Nanobody mutants against a Pedobacter DUF2442 domain-containing protein

Target, the DUF2442 domain-containing protein from Pedobacter: MIRFDLQYKGRKLTIDPQENGVYRIMDGEEKIGVIYATIDNGNIGWSTQDELPNDFVKELGSLITEHNDSSS

Starting nanobody, numbered sequentially along the chain: ELQLVESGGGLVQAGGSLTVSCAASGFSLIMYPMGWSRQAPGKERELVAGIGPLGNTSYADTVKGRFTISRDNAKNTLYLQMNSLKPEDTAMYYCARLRPGPRPGTVIEAYWGQGTQVTVSG

Modelled complex:
Amino acid sequence: MIRFDLQYKGRKLTIDPQENGVYRIMDGEEKIGVIYATIDNGNIGWSTQDELPNDFVKELGSLITEHNDSSS
Amino acid sequence: ELQLVESGGGLVQAGGSLTVSCAASGFSLIMYPMGWSRQAPGKERELVAGIGPLGNTSYADTVKGRFTISRDNAKNTLYLQMNSLKPEDTAMYYCARLRPGPRPGTVIEAYWGQGTQVTVSG
């Protein structure tokens, strides 16, 4: 899996996909956290075990989804 | 090139069991939510089972307790084990790569295969 950059509210974040389906979020050398997709009651969401704001996780998950769709 | 190929469908009597398989190529299925949907003639397509990248599962109420979704990441293959089959389970079964739909709480199939027919006589 190849890491890629996203723009989030004027910040450049580096997304580093891991081999087990999680995404490591970096700001330069700083690890922000890890997020991953889930399926729950027929719906897809994004989750984290780190202390990250819910809107951040949701919005970044949407950007990752768009990246994944456009890189096929 | 992205490809999903379903197999393992067939004719089975009511109360029986069947496992269908889906071989994925062109992407690693562990990276995406995956699912099985079905469509019977004249009916709307229904998502019956889903599995997230970390292995959590979700089932439609109509199949809960009877169907089990699973995967073999080394083979890049998705499975649906169907037990206690009923005539109303008769449908074409499709393997799909899933994504969130445009409205909150909705899911759409980004990619799907040709399907495999399951027919339950009974």
């Amino acid at each position: 899996m190849i890491r890629f950059d996203l723009q989030y509210k004027g910040r450049k974040l580096t997304i580093d996909p891991q081999e087990n389906g999680v995404y490591r979020i970096m700001d330069g050398e700083e690890k922000i956290g890890v997020i991953y997709a889930t399926i729950d009651n027929g719906n897809i969401g994004w989750s984290t075990q780190d202390e990250l704001p819910n809107d951040f996780v949701k919005e970044l998950g949407s950007l990752i989804t768009e990246h994944n769709d456009s890189s096929s | 090139e992205l490809q999903l190929v379903e197999s393992g469908g067939g004719l089975v009597q009511a109360g029986g069991s069947l496992t269908v398989s889906c071989a994925a190529s062109g992407f690693s299925l562990i990276m995406y939510p995956m699912g099985w949907s079905r469509q019977a003639p004249g009916k709307e397509r229904e998502l019956v089972a889903g599995i997230g990248p970390l292995g959590n599962t979700s089932y439609a109420d109509t199949v809960k307790g009877r169907f089990t979704i699973s995967r073999d990441n080394a083979k890049n293959t998705l499975y649906l084990q169907m037990n206690s089959l009923k005539p109303e389970d008769t449908a074409m079964y499709y393997c799909a790569r899933l994504r969130p739909g445009p409205r909150p709480g909705t899911v759409i199939e980004a990619y799907w295969g040709q399907g495999t027919q399951v027919t339950v006589s009974g």

All structures and binding outcomes here were predicted computationally, not measured.

Mutant 1. Re: Tyr111 to Asp on the starting binder, predicted binding was far looser. In CDR3, Tyr111 had lain against target Ser72 and hydrogen-bonded to it, whereas the mutant could not be placed reliably on the target. Aspartate probably lacked the reach and broad surface of tyrosine. The starting sequence remained the working design.

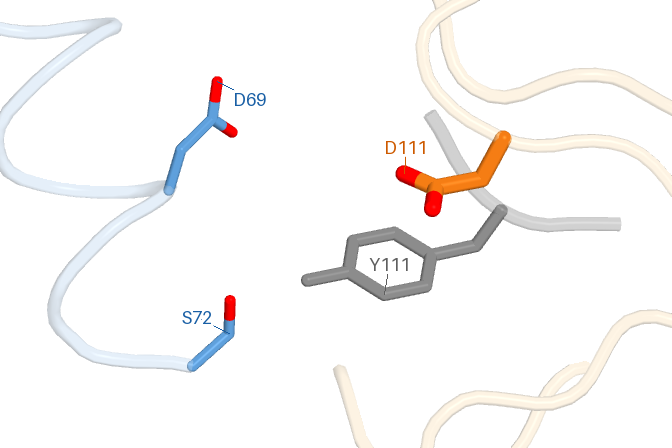
Binder Tyr111 (gray) to Asp (orange), with target Asp69 and Ser72 in blue. Only one of the repeated predictions is pictured each time, with dashes for its possible hydrogen bonds; the text goes by what most predictions agree on, which may be fewer bonds.

Mutant 2. The binder bearing Tyr32 to Pro was predicted to underperform the working design by a wide margin. This CDR1 tyrosine had rested against Asn68 in a target helix, and no dependable complex emerged with proline. The mutation removed both the aromatic ring and a backbone NH, so it may have cost packing and loop shape together.

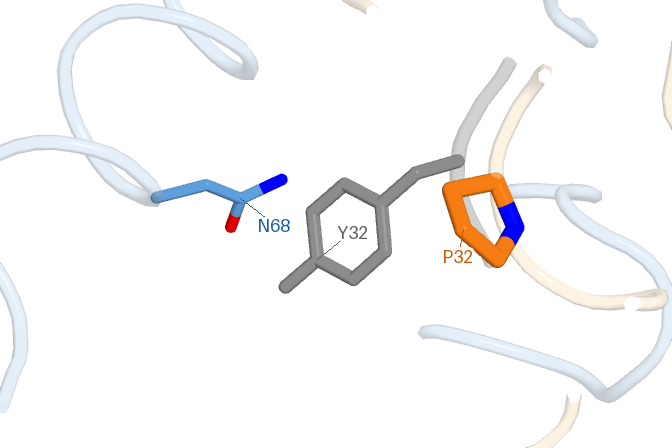
Binder Tyr32 to Pro, beside target Asn68.

Mutant 3. The predicted consequence of Tyr32 to His was greatly weakened binding. The model was too uncertain to show whether the contact with target Asn68 survived. Histidine is aromatic, but smaller and more polar than tyrosine, which suggested that a flat ring alone was not enough.

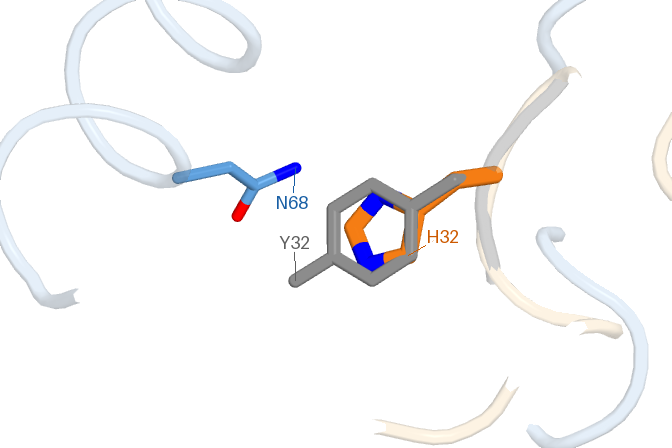
Binder Tyr32 to His, with target Asn68.

Mutant 4. I judged Ser58 to Asn a heavy loser for predicted binding. In CDR2, Ser58 had hydrogen-bonded to the backbone of target loop residues Asn41 and Gly42; the mutant had no well-defined binding mode. Asparagine can also form hydrogen bonds, but its longer side chain may not have fitted so close to the target backbone.

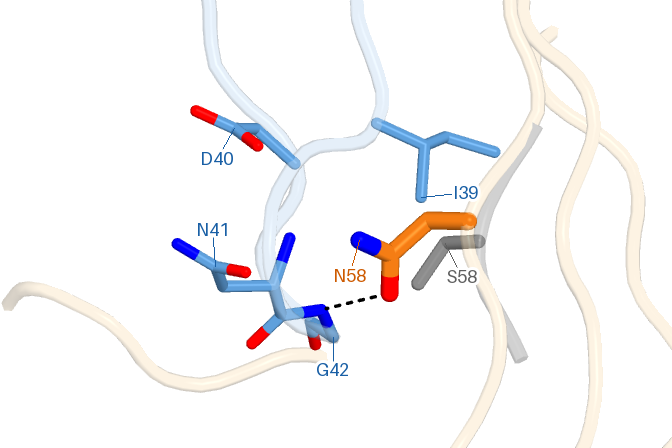
Binder Ser58 to Asn, with target Ile39, Asp40, Asn41 and Gly42.

Mutant 5. With Tyr32 to Lys, the binder was predicted to hold the target much more loosely. No trustworthy arrangement replaced the one in which the ring met target Asn68. Although target Asp69 offered a negative charge nearby, a flexible, positive chain was apparently a poor substitute for a rigid packing surface.

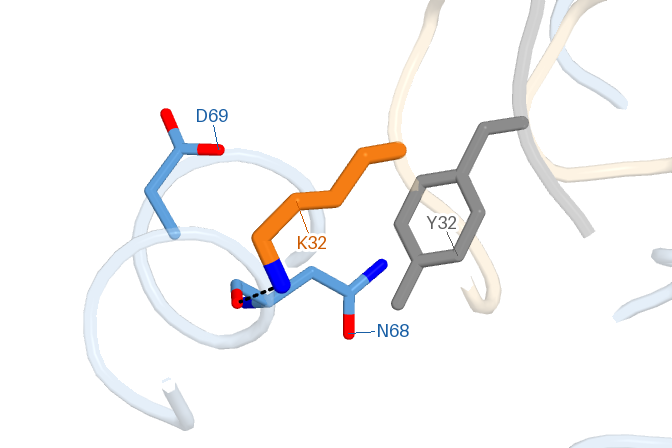
Binder Tyr32 to Lys, near target Asn68 and Asp69.

Mutant 6. The binder bearing Arg99 to Tyr fell far short of the working design in the prediction. Arg99 in CDR3 had leaned on target Thr65 and formed a salt bridge with target Asp69. The mutant's position on the target was uncertain. Tyrosine could not supply the positive charge, and its stiff ring may also have sat poorly against the helix.

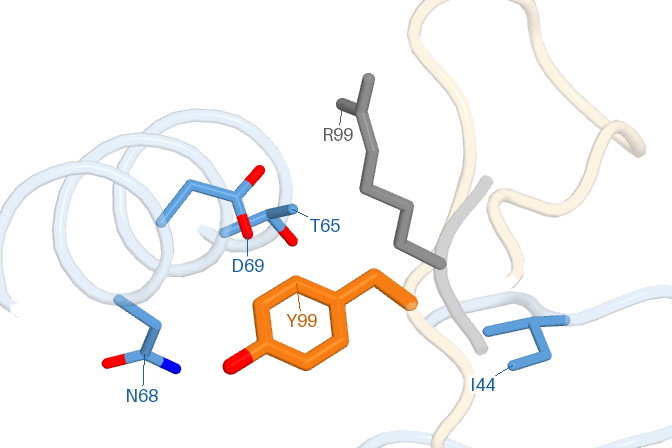
Binder Arg99 to Tyr, with target Ile44, Thr65, Asn68 and Asp69.

Mutant 7. The computed consequence of Asn56 to Phe was weakened binding. Asn56 in CDR2 had touched target Ile39 and hydrogen-bonded to its backbone, while the mutant gave no reliable contacts to compare. A phenylalanine side chain cannot make that bond, so the target strand probably lost a polar partner.

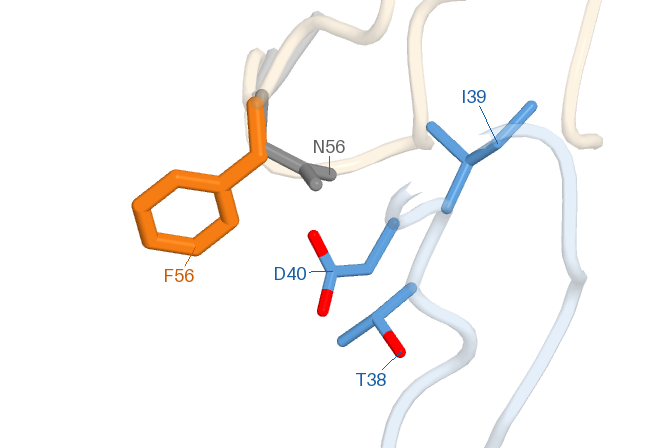
Binder Asn56 to Phe, alongside target Thr38, Ile39 and Asp40.

Mutant 8. I counted Pro33 to Ala as a large loss for modelled binding. This CDR1 proline had nestled against target Ala37 and Ile44, and the alanine version did not dock convincingly. A lone methyl group was probably too small to cover this hydrophobic patch.

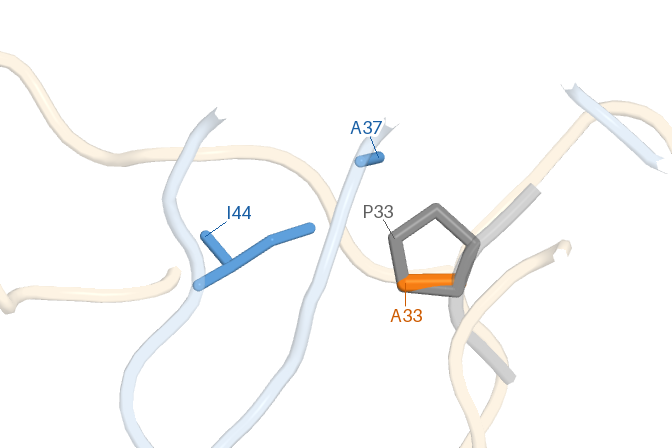
Binder Pro33 to Ala, with target Ala37 and Ile44.

Mutant 9. Re: Pro53 to Leu, the expected binding was far looser. Pro53 in CDR2 had sat against two very small target residues, Gly21 and Ala37. The leucine complex could not be modelled with confidence. The longer side chain may have crowded this close approach, or the loop may have needed proline's rigidity.

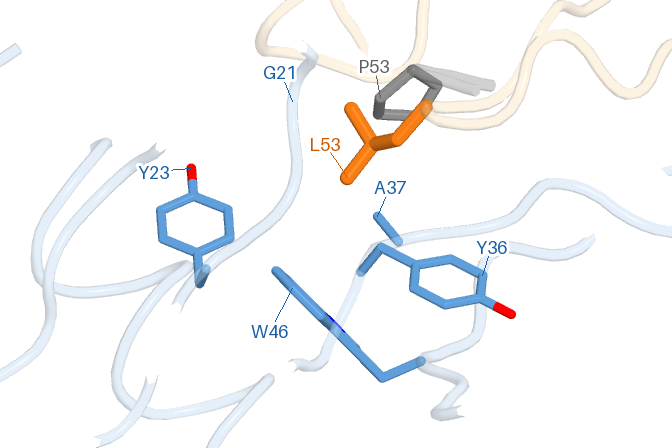
Binder Pro53 to Leu, laid onto the earlier design's pose, with target Gly21, Tyr23, Tyr36, Ala37 and Trp46.

Mutant 10. The binder bearing Pro100 to Ile was computed to perform far below the working design. Pro100 in CDR3 had pressed against target Ile44, but the mutant's placement was unresolved. Since isoleucine is also hydrophobic, the loss seemed to reflect proline's compact shape or its restraint of the backbone.

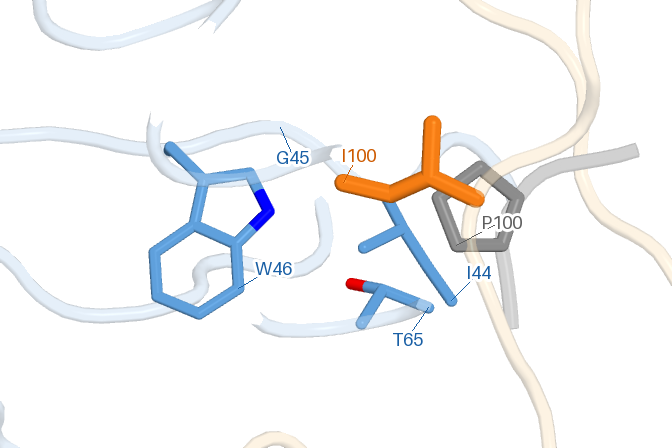
Binder Pro100 to Ile, with target Ile44, Gly45, Trp46 and Thr65.

Mutant 11. As a consequence of Gly52 to Phe, predicted binding weakened sharply. Gly52 in CDR2 had only grazed target Ile39, and phenylalanine yielded no credible complex. There was probably no room for a large ring, although the loop may also have relied on a backbone shape that suits glycine.

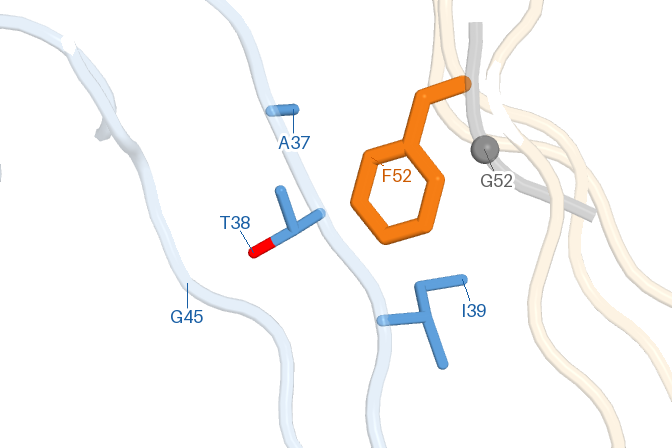
Binder Gly52 to Phe, with target Ala37, Thr38, Ile39 and Gly45.

Mutant 12. I called Tyr32 to Ser a loser for predicted binding, by a long way. The ring that had met target Asn68 was gone, and the binding geometry became uncertain. Serine retained a hydroxyl, though on a much shorter side chain, again suggesting that this position needed the ring's bulk.

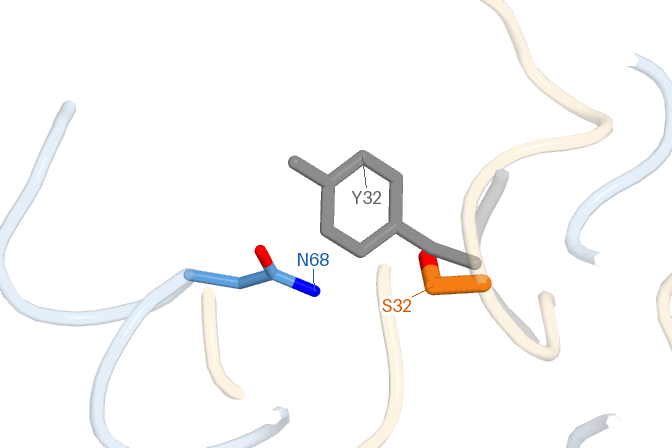
Binder Tyr32 to Ser, next to target Asn68.

Mutant 13. With Asn56 to Asp, the binder was predicted to grip the target more tightly. Asp56 kept the hydrogen bond to the backbone of target Ile39 but no longer packed against that residue, and binder Val107 lost its contact with target Asn43. The contacts alone did not explain the gain, though a carboxylate may accept a stronger hydrogen bond from a backbone NH than an amide does. This mutant became the working design.

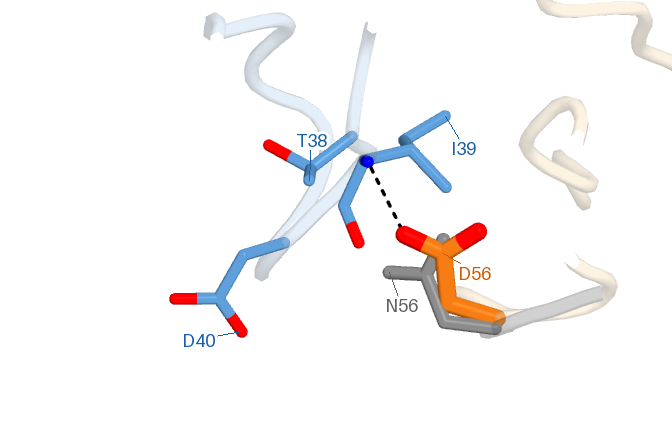
Binder Asn56 to Asp, with target Thr38, Ile39 and Asp40.

Mutant 14. The binder bearing Tyr111 to Asp, now alongside Asp56, greatly underperformed the working design in the prediction. Tyr111 had still been touching and hydrogen-bonding to target Ser72, and its replacement again left the complex poorly defined. The repeat suggested that a short, acidic residue was unsuitable here on either background.

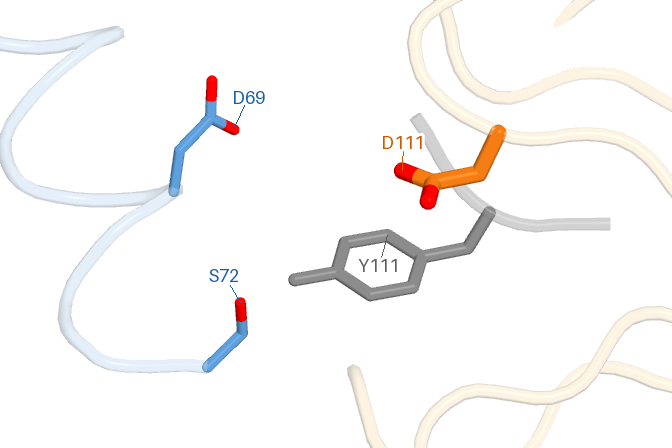
Binder Tyr111 to Asp, near target Asp69 and Ser72.

Mutant 15. The modelled consequence of Tyr32 to Phe was strengthened binding. Phe32 stayed against target Asn68 and also reached target Met1. Read with the proline, histidine, lysine and serine mutants, this implied that the six-membered aromatic ring was the useful part, and that dropping the hydroxyl suited the nonpolar methionine. Phe32 joined Asp56 in the working design.

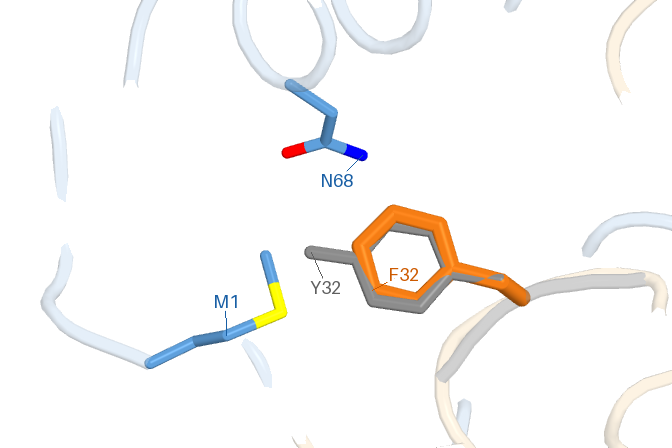
Binder Tyr32 to Phe, with target Met1 and Asn68.

Mutant 16. I rated Pro33 to Val a winner for predicted binding. Val33 kept the contact with target Ile44 and exchanged target Ala37 for Ile39, while binder Ile30 gained a contact with target Gly21. Branched valine probably fitted against the two isoleucines better than proline, with the bulk that alanine had lacked. The working design now carried Phe32, Val33 and Asp56.

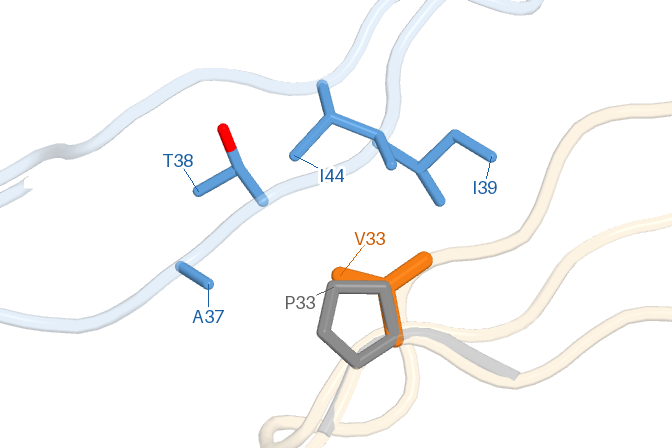
Binder Pro33 to Val, with target Ala37, Thr38, Ile39 and Ile44.

Mutant 17. Re: Leu98 to Thr, computed binding was looser than for the working design. Both residues at this CDR3 position only brushed target Ile44, so the contacts did not account for the decline. Leucine may have helped support the loop, and it was retained.

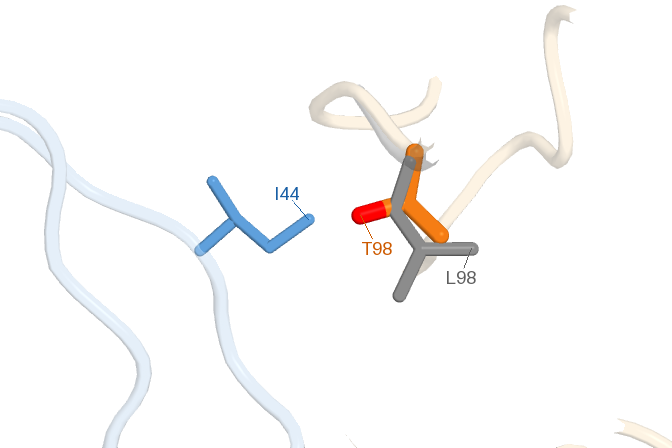
Binder Leu98 to Thr, beside target Ile44.

Mutant 18. The binder bearing Arg99 to His was predicted to underperform the working design. By this stage Arg99 formed salt bridges with both Glu66 and Asp69 of the target. Histidine stayed against target Thr65 but replaced those bridges with a hydrogen bond to Asp69, while binder Leu98 packed more closely against target Ile44. As with tyrosine, losing the positive charge was a likely cost, since histidine is mostly uncharged at neutral pH. Arg99 was kept.

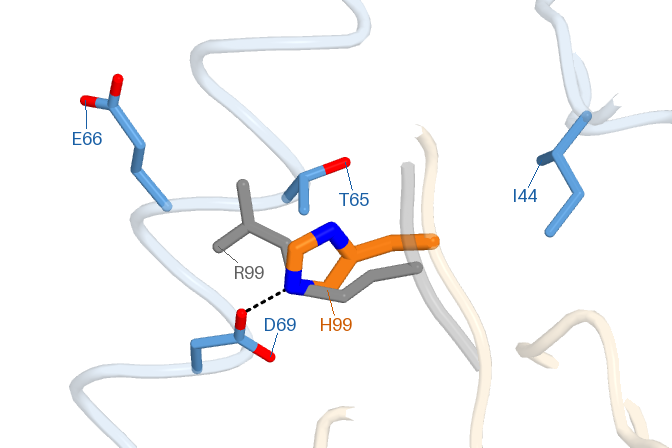
Binder Arg99 to His, with target Ile44, Thr65, Glu66 and Asp69.

The best design overall was mutant 16, which combined Tyr32 to Phe, Pro33 to Val and Asn56 to Asp. It ranked far above the start in predicted binding, and its interface was modelled with confidence.

Final sequence: ELQLVESGGGLVQAGGSLTVSCAASGFSLIMFVMGWSRQAPGKERELVAGIGPLGDTSYADTVKGRFTISRDNAKNTLYLQMNSLKPEDTAMYYCARLRPGPRPGTVIEAYWGQGTQVTVSG

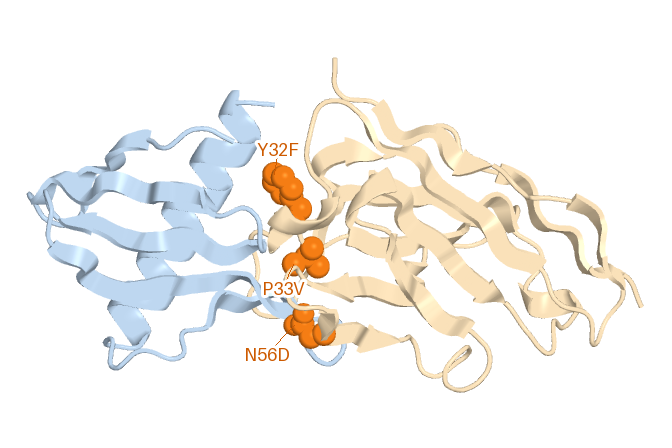
The final complex, with the target pale blue, the binder pale orange and the mutated side chains Phe32, Val33 and Asp56 as orange spheres.

Against this target, the predictions favored nonpolar packing supported by well-placed polar groups. In CDR1, that meant a phenyl ring at position 32 against target Met1 and Asn68, and a compact, branched side chain at 33 against target Ile39 and Ile44. In CDR2, they favored short polar residues facing the target backbone, with Asp56 at Ile39 and Ser58 at Gly42, together with Gly52 and Pro53. In CDR3, they favored a long, positive side chain at 99 for target Glu66 and Asp69, and Leu98 and Pro100 near target Ile44. Tyrosine was much preferred to aspartate at 111, although in the final model target Ser72 was engaged by binder Leu2 and Arg97 instead. Binder Ile30, Met31, Leu54 and Val107 also made contacts but were never varied.

On these predictions, the changes to avoid in the binder were added bulk at 52, 53, 56 or 58, loss of the six-membered ring at 32, a smaller residue at 33 or 98, loss of the charge at 99, replacement of the proline at 100, and a short, acidic residue at 111.